# Nanobody swaps against a Pseudonocardia ATP-binding protein

The target was an ATP-binding protein from Pseudonocardia, possibly a single domain of it.

Target sequence: MNDGRTLSHGGTPRLRLRHRADPVELGRIRRHIAGWARRSGVPEDVTMDLQLAVGEAVANGVEHAYGSGGAGTVEVDVAVRDEPPVAVVVRVTDHGTWRTAPAATGYRGRGLLMIERLAQQVRVLPSSGGTEVCFEIRYPG

Starting nanobody, numbered sequentially along the chain: QVQLVESGGGLVQAGGSLRLSCAASGSISGALKLGWYRQAPGKQRELVAAILLSRPPFYADSVKGRFTLSRDNAKNTVYLQMNSLKPEDTAVYYCNVMLDGDYWGQGTQVTVSS

Structure prediction before any mutation:
């Protein structure tokens, strides 16, 4: 179920989405992120880069959860940091269920090269039952 | 809705070439991303090559210099020319177009024999 609620708390724009880890949701997530970014004053070239990077990160999470034969969710948290360096800060978290540990593929660390071309401070972190991808896209404020 | 149909896959000997085509049922000229992913048995899907609207094209390191991505907007078609093929390129290749939504083809098998 899509729970795309934008919260203004103290003035910095934020968006939090929670979706089932299903390929059909990729376009919907990306459109919500783009709409939010534009309403939040994010420049169009940055908004396009954000869509590409989030799309890649979400696709990875969907494949992780789906490939294990379980149901799962993907959460996307985005916020504008309006203190220098000005950026859109992103966290994509997957919560797959009952997964066989994959062979030592290194996919999550290795498969993020496009994100690294588009973004800064890219990190892939373990989380409870899943994986978290964090990054930011900096732009002149 | 845009439908994507891949063609051009098949069996080829190492060192050979194939050209994949992805025909779209609608205009692709405004796409944010046009490209190809592949998935080998037992591995996760990986991005192979993409034309990006606002950035230089992307090629995975494993295919740079061997694969060339192109498009023909008049025919709404994306091409992947694959030269100097290796057994490691064996995979199902999927076309992907990012427009107002994310569109995927059903995939075409490429098998490279040693």
């Amino acid at each position: 179920m899509n729970d795309g609620r934008t919260l203004s708390h103290g003035g910095t724009p934020r968006l939090r989405l929670r979706h089932r880890a299903d390929p059909v949701e990729l376009g919907r997530i990306r459109r919500h992120i783009a709409g939010w970014a534009r309403r939040s004053g994010v420049p169009e070239d940055v908004t396009m880069d954000l869509q590409l990077a989030v799309g890649e990160a979400v696709a990875n999470g969907v494949e992780h959860a789906y490939g294990s034969g379980g149901a799962g969710t993907v959460e996307v948290d985005v916020a504008v940091r309006d203190e220098p360096p000005v950026a859109v800060v992103v966290r994509v978290t997957d919560h797959g269920t009952w997964r066989t540990a994959p062979a030592a593929t290194g996919y999550r660390g290795r498969g993020l090269l496009m994100i690294e071309r588009l973004a800064q401070q890219v990190r892939v972190l373990p989380s409870s039952g899943g994986t978290e991808v964090c990054f930011e896209i900096r732009y002149p404020g | 809705q845009v439908q994507l149909v891949e063609s051009g896959g098949g069996l080829v000997q190492a060192g050979g070439s194939l050209r994949l085509s992805c025909a779209a049922s609608g205009s692709i000229s405004g796409a944010l991303k046009l490209g190809w992913y592949r998935q080998a048995p037992g591995k996760q899907r990986e991005l192979v090559a993409a034309i990006l609207l606002s950035r230089p094209p992307f090629y995975a390191d494993s295919v740079k210099g061997r694969f060339t991505l192109s498009r023909d907007n008049a025919k709404n078609t994306v091409y992947l020319q694959m030269n100097s093929l290796k057994p490691e390129d064996t995979a199902v290749y999927y076309c992907n177009v990012m427009l107002d939504g994310d569109y995927w083809g059903q995939g075409t098998q490429v098998t490279v024999s040693s």

All structures and outcomes came from computational prediction, and none was confirmed by experiment.

## L32->R

Judged against the starting design, the L32->R mutant's predicted hold on the target was neither firmer nor looser. In the binder's CDR1, L32 had rested against target M48 and Q51. Arginine kept the M48 contact, probably through its hydrocarbon stem, but left Q51 and brought its positive charge near target R38. Framework L47 picked up target L113. The changes apparently balanced, and the swap was not kept.

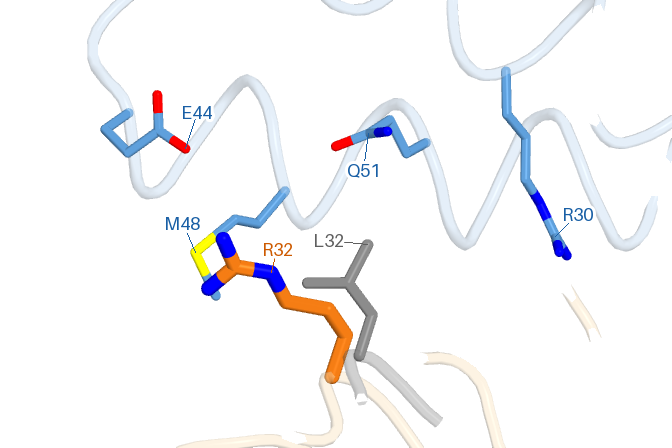
Binder L32->R near target R30, M48 and Q51, with the old side chain gray, the new one orange and target residues blue. The close-ups each come from a single predicted structure, whose polar contacts are dashed; the text goes by what most predictions agree on, which may be fewer bonds.

## P57->Y/F58->A/M98->Q

The predicted outcome of P57->Y/F58->A/M98->Q was a large loss of engagement. In CDR2, the backbone of P57 had hydrogen-bonded to target R117 while F58 lay against the same arginine. In CDR3, M98 had touched target R30 and L52. The mutant could not be placed reliably and was discarded. Losing a rigid proline and a large hydrophobic ring may have unsettled CDR2, but no one swap could be blamed.

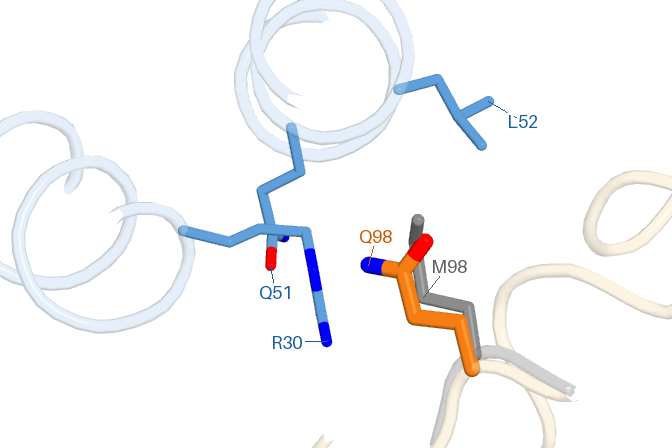
Binder M98->Q, overlaid on the earlier pose, with target R30, Q51 and L52.

## D102->V

The binder bearing D102->V was predicted to stick to the target as well as the working design did. D102, in CDR3, had touched target L26 and formed a salt bridge with target R30. Valine preserved only the L26 contact, while binder L32 came to lean on R30. The salt bridge thus seemed dispensable, but removing it brought no advantage, and aspartate stayed.

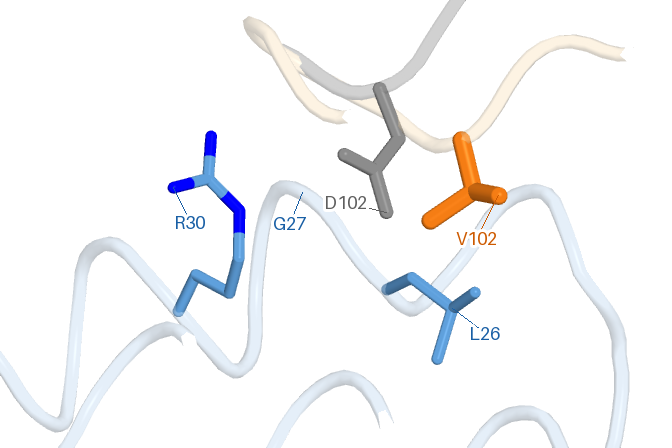
Binder D102->V beside target L26, G27 and R30.

## R55->Y

The R55->Y mutant was a far worse predicted binder than the working design. R55, in CDR2, had paired its charge with target D49 and lain against target L118. Tyrosine offers bulk and a hydroxyl but cannot form a salt bridge, which may explain why no dependable pose emerged. The swap was rejected.

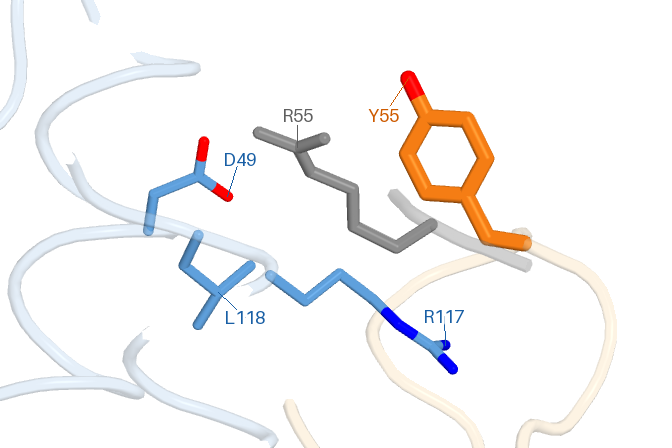
Binder R55->Y, overlaid on the earlier pose, with target D49, R117 and L118.

## R55->N

With R55->N, the modelled hold on the target was much looser than the working design's. Asparagine can donate hydrogen bonds, but it has neither arginine's charge for target D49 nor its reach toward L118, and the complex was again uncertain. Two dissimilar neutral replacements suggested that this site favored a long, positive side chain. Arginine was retained.

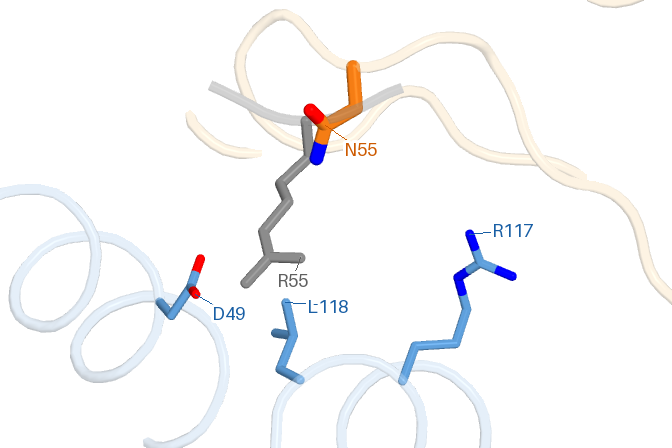
Binder R55->N with target D49, R117 and L118.

## L32->D/G101->V

For L32->D/G101->V, the computed result was a loss of engagement. Binder L32 had covered target M48 and Q51, and the backbone of G101 in CDR3 had hydrogen-bonded to target R30. A short carboxylate is a poor partner for methionine, and branched valine restricts a backbone that glycine leaves free. Either could have mattered, but the mutant gave no trustworthy pose to distinguish them, and both swaps were dropped.

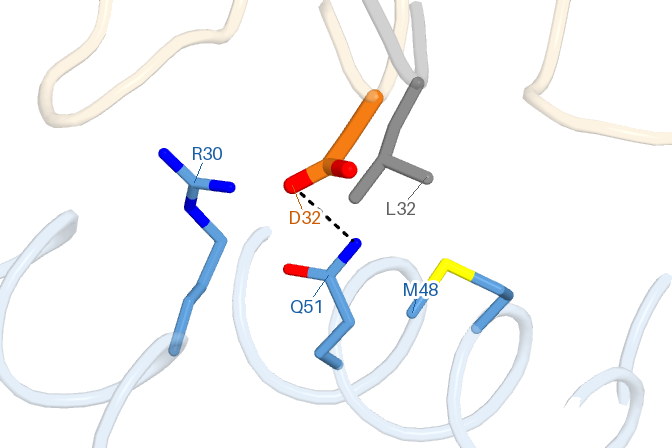
Binder L32->D with target R30, M48 and Q51.

## F58->L

The binder carrying F58->L was expected to stick better than the working design. Phenylalanine at this CDR2 position had lain against target R117 alone. Leucine kept that contact and also reached L113 and M114 on the same helix. A smaller, branched hydrocarbon evidently fitted this patch more closely than a flat ring. This mutant became the working design.

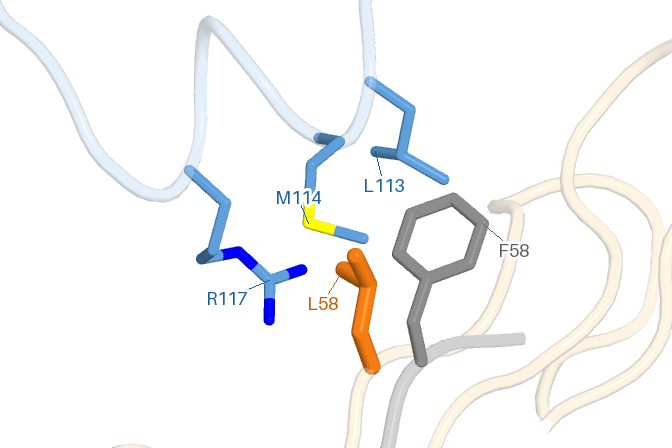
Binder F58->L against target L113, M114 and R117.

## K33->A/D102->N

The K33->A/D102->N mutant was a better predicted binder than the working design. K33, in CDR1, had lain on target L52 and M114, whereas alanine only grazed that leucine. Binder D102 by now scarcely met target R30, but asparagine hydrogen-bonded to it and touched L26. Binder L47 gained target L113, while binder L52 and M98 both slipped off target L52.

Taking a charge away from a hydrophobic surface may have helped, as may the new hydrogen bond. The two effects could not be separated, and both swaps were carried forward.

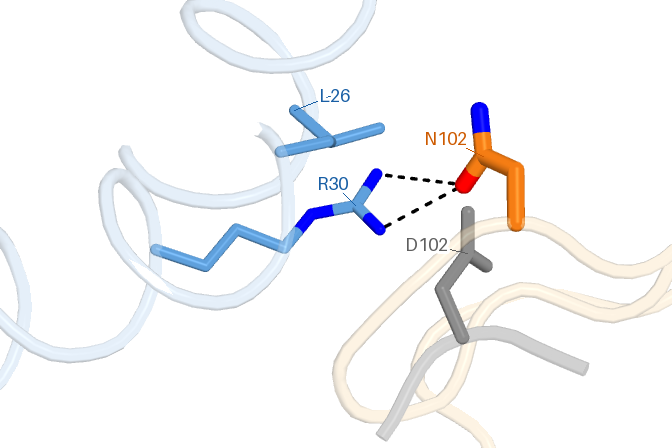
Binder D102->N beside target L26 and R30.

## M98->Q/D100->E

Compared with the working design, M98->Q/D100->E had a firmer predicted hold. Both original CDR3 residues had only brushed the target. Q98 now hydrogen-bonded to target R30 and E56 and rested on target L52. E100 lay along target R31, formed a salt bridge with it and bonded to R30 through its backbone. Binder L32 and the L99 backbone also engaged R30.

Glutamine's amide can both donate and accept hydrogen bonds, and glutamate reaches one carbon farther than aspartate, so each plausibly suited this charged surface. The pair was adopted. M98->Q had also been in the earlier triple mutant, so that loss had not shown glutamine to be unsuitable.

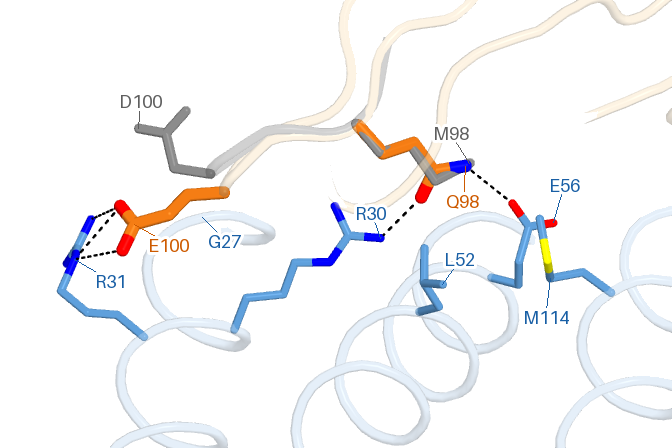
Binder M98->Q/D100->E with target R30, R31, L52 and E56.

## G101->D

G101->D brought no real change in predicted engagement. The CDR3 glycine had made only glancing contact with target G27 and R30, and aspartate added a hydrogen bond to the G27 backbone. The backbone of binder P57 bonded to target R117, but binder L32 left R30 and binder S54 left target M48. Gains and losses seemed to cancel, and glycine remained.

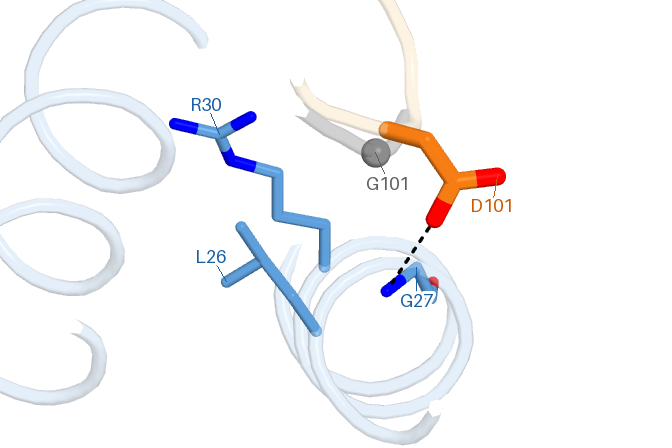
Binder G101->D near target L26, G27 and R30.

## L58->S/Y59->F/N102->K

The binder with L58->S/Y59->F/N102->K was predicted to stick far worse than the working design. Binder L58 had covered target L113, M114 and R117, its neighbor Y59 had skimmed R117, and N102 had engaged target L26 and R30. Serine removed hydrophobic bulk, phenylalanine removed a hydroxyl, and lysine put a positive charge where an arginine had been the partner. With no credible pose, the cause remained unresolved, and none of the swaps was kept.

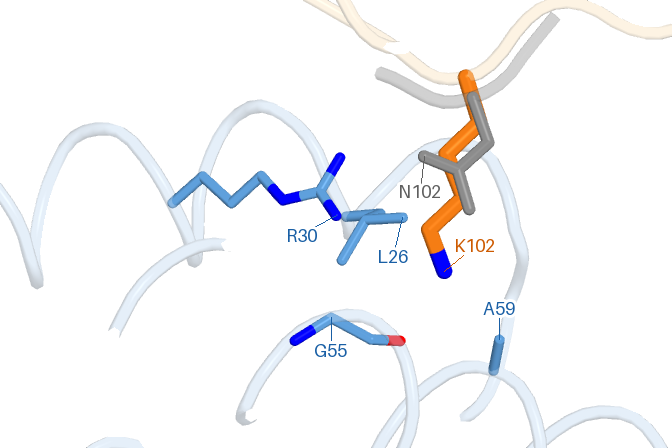
Binder N102->K, overlaid on the earlier pose, with target L26 and R30.

## L34->V/S54->K/L58->I

The L34->V/S54->K/L58->I mutant was modelled as a better binder than the working design. Position 34, in CDR1, had no consistent target contact before or after. In CDR2, S54 had touched target D45 and M48 and hydrogen-bonded to D49, whereas lysine kept only M48. I58 met the same three target residues as leucine had.

Elsewhere, binder R55 gained a salt bridge to target D45, the Y59 backbone bonded to target R117, and Q98 lost its bond to target E56. The swapped residues' own contacts did not explain the gain, though a small resettling of CDR2 might have. All three swaps entered the working design.

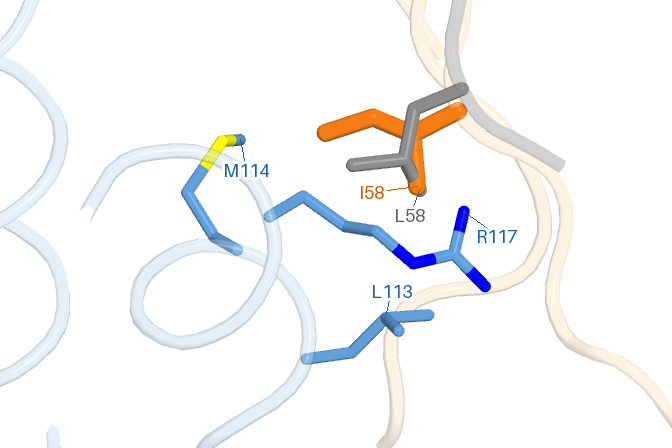
Binder L58->I against target L113, M114 and R117.

## Q98->G

Relative to the working design, Q98->G gave a looser predicted hold. Glutamine had hydrogen-bonded to target R30 and rested on target L52, while glycine barely reached R30. The backbone bonds from binder E100 to R30 and from binder Y59 to target R117 also disappeared. This single swap suggested that the side chain both made useful contacts and steadied the wider interface. Glutamine stayed.

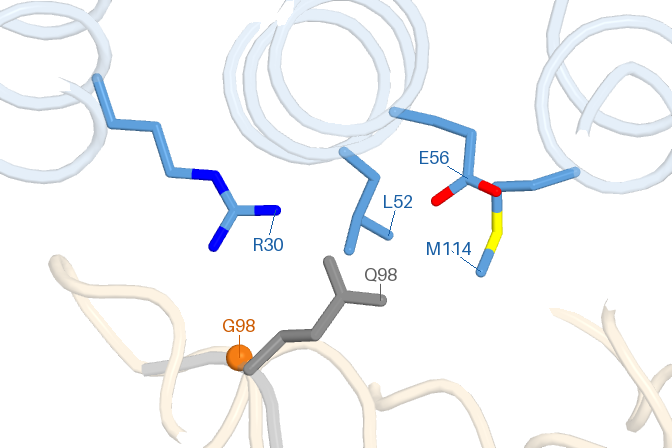
Binder Q98->G with target R30, L52, E56 and M114.

## R55->Y/Y59->F

The computed effect of R55->Y/Y59->F on engagement was a loss. Binder R55 had formed salt bridges with target D45 and D49. This time tyrosine could be placed, hydrogen-bonding to D49 and lying against it and L118. F59 lost the backbone bond to target R117 and merely grazed L113. Binder D61 lost its salt bridge to R117, although an unfavorable approach of binder K64 to that arginine also vanished.

New contacts joined binder K54 to target D45, A33 to target L52, and Q44 to target R110, but they apparently fell short of compensating. The result fitted the earlier preference for arginine at position 55, though Y59->F may have contributed. Neither swap was retained.

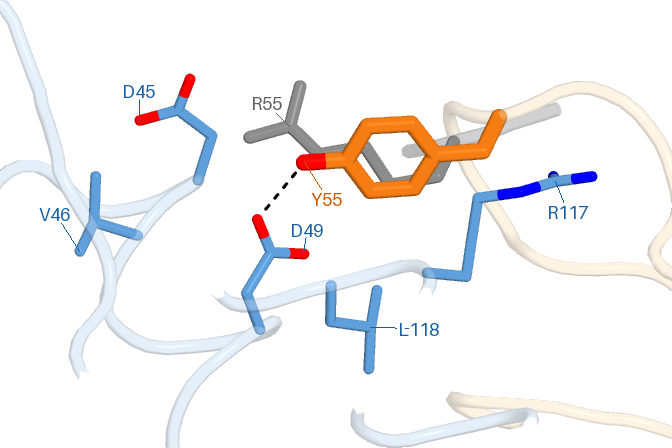
Binder R55->Y with target D45, D49, R117 and L118.

## A33->E/L52->M

The binder bearing A33->E/L52->M was expected to stick much worse than the working design. Binder A33 had sat at the edge of target L52, while binder L52, in CDR2, had pressed on that leucine and target M114. Glutamate may have forced a charge against this hydrophobic patch, or flexible methionine may have filled it less well. The mutant's placement was too uncertain to tell, and it was set aside.

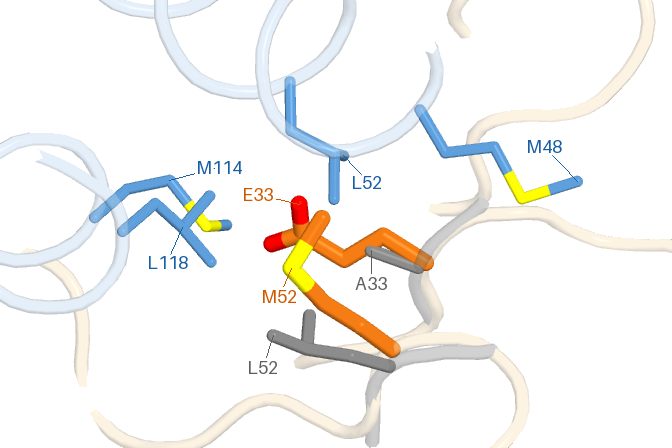
Binder A33->E/L52->M, overlaid on the earlier pose, with target M48, L52, M114 and L118.

## What the predictions favored

The best design was the working design established by L34->V/S54->K/L58->I. It differed from the start by K33->A/L34->V/S54->K/F58->I/M98->Q/D100->E/D102->N, and it had a confidently modelled interface and far better predicted binding.

Final sequence: QVQLVESGGGLVQAGGSLRLSCAASGSISGALAVGWYRQAPGKQRELVAAILLKRPPIYADSVKGRFTLSRDNAKNTVYLQMNSLKPEDTAVYYCNVQLEGNYWGQGTQVTVSS

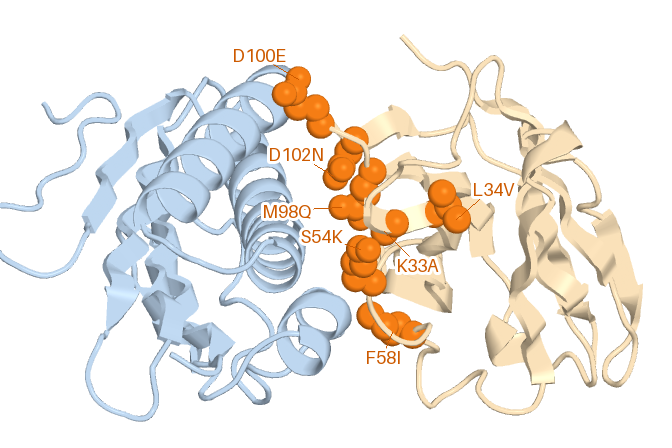
The final complex, with the target pale blue, the binder pale orange and side chains that differ from the start as orange spheres.

The predictions favored a hydrophobic center on the target's helices. Binder L32, L47, L52, L53 and I58 together covered target M48, L52, L113 and M114. Position 58 did best with a branched aliphatic side chain, and position 33 with alanine, though the latter was never tested alone.

Around that center, they favored polar groups with enough reach: binder R55 for target D45 and D49, Q98 and N102 for target R30, and E100 for target R31. Framework Y37, E46 and D61 added links to target E56, R110 and R117, respectively.

The clearest things to avoid were neutral replacements for binder R55 and removal of the side chain at 98. Acidic residues at 32 or 33, very small ones at 58 and lysine at 102 were also suspect, but appeared only alongside other swaps. Positions 32, 101 and 102 each tolerated a single swap without predicted benefit, and at 101 even an added hydrogen bond was not enough when contacts elsewhere were lost.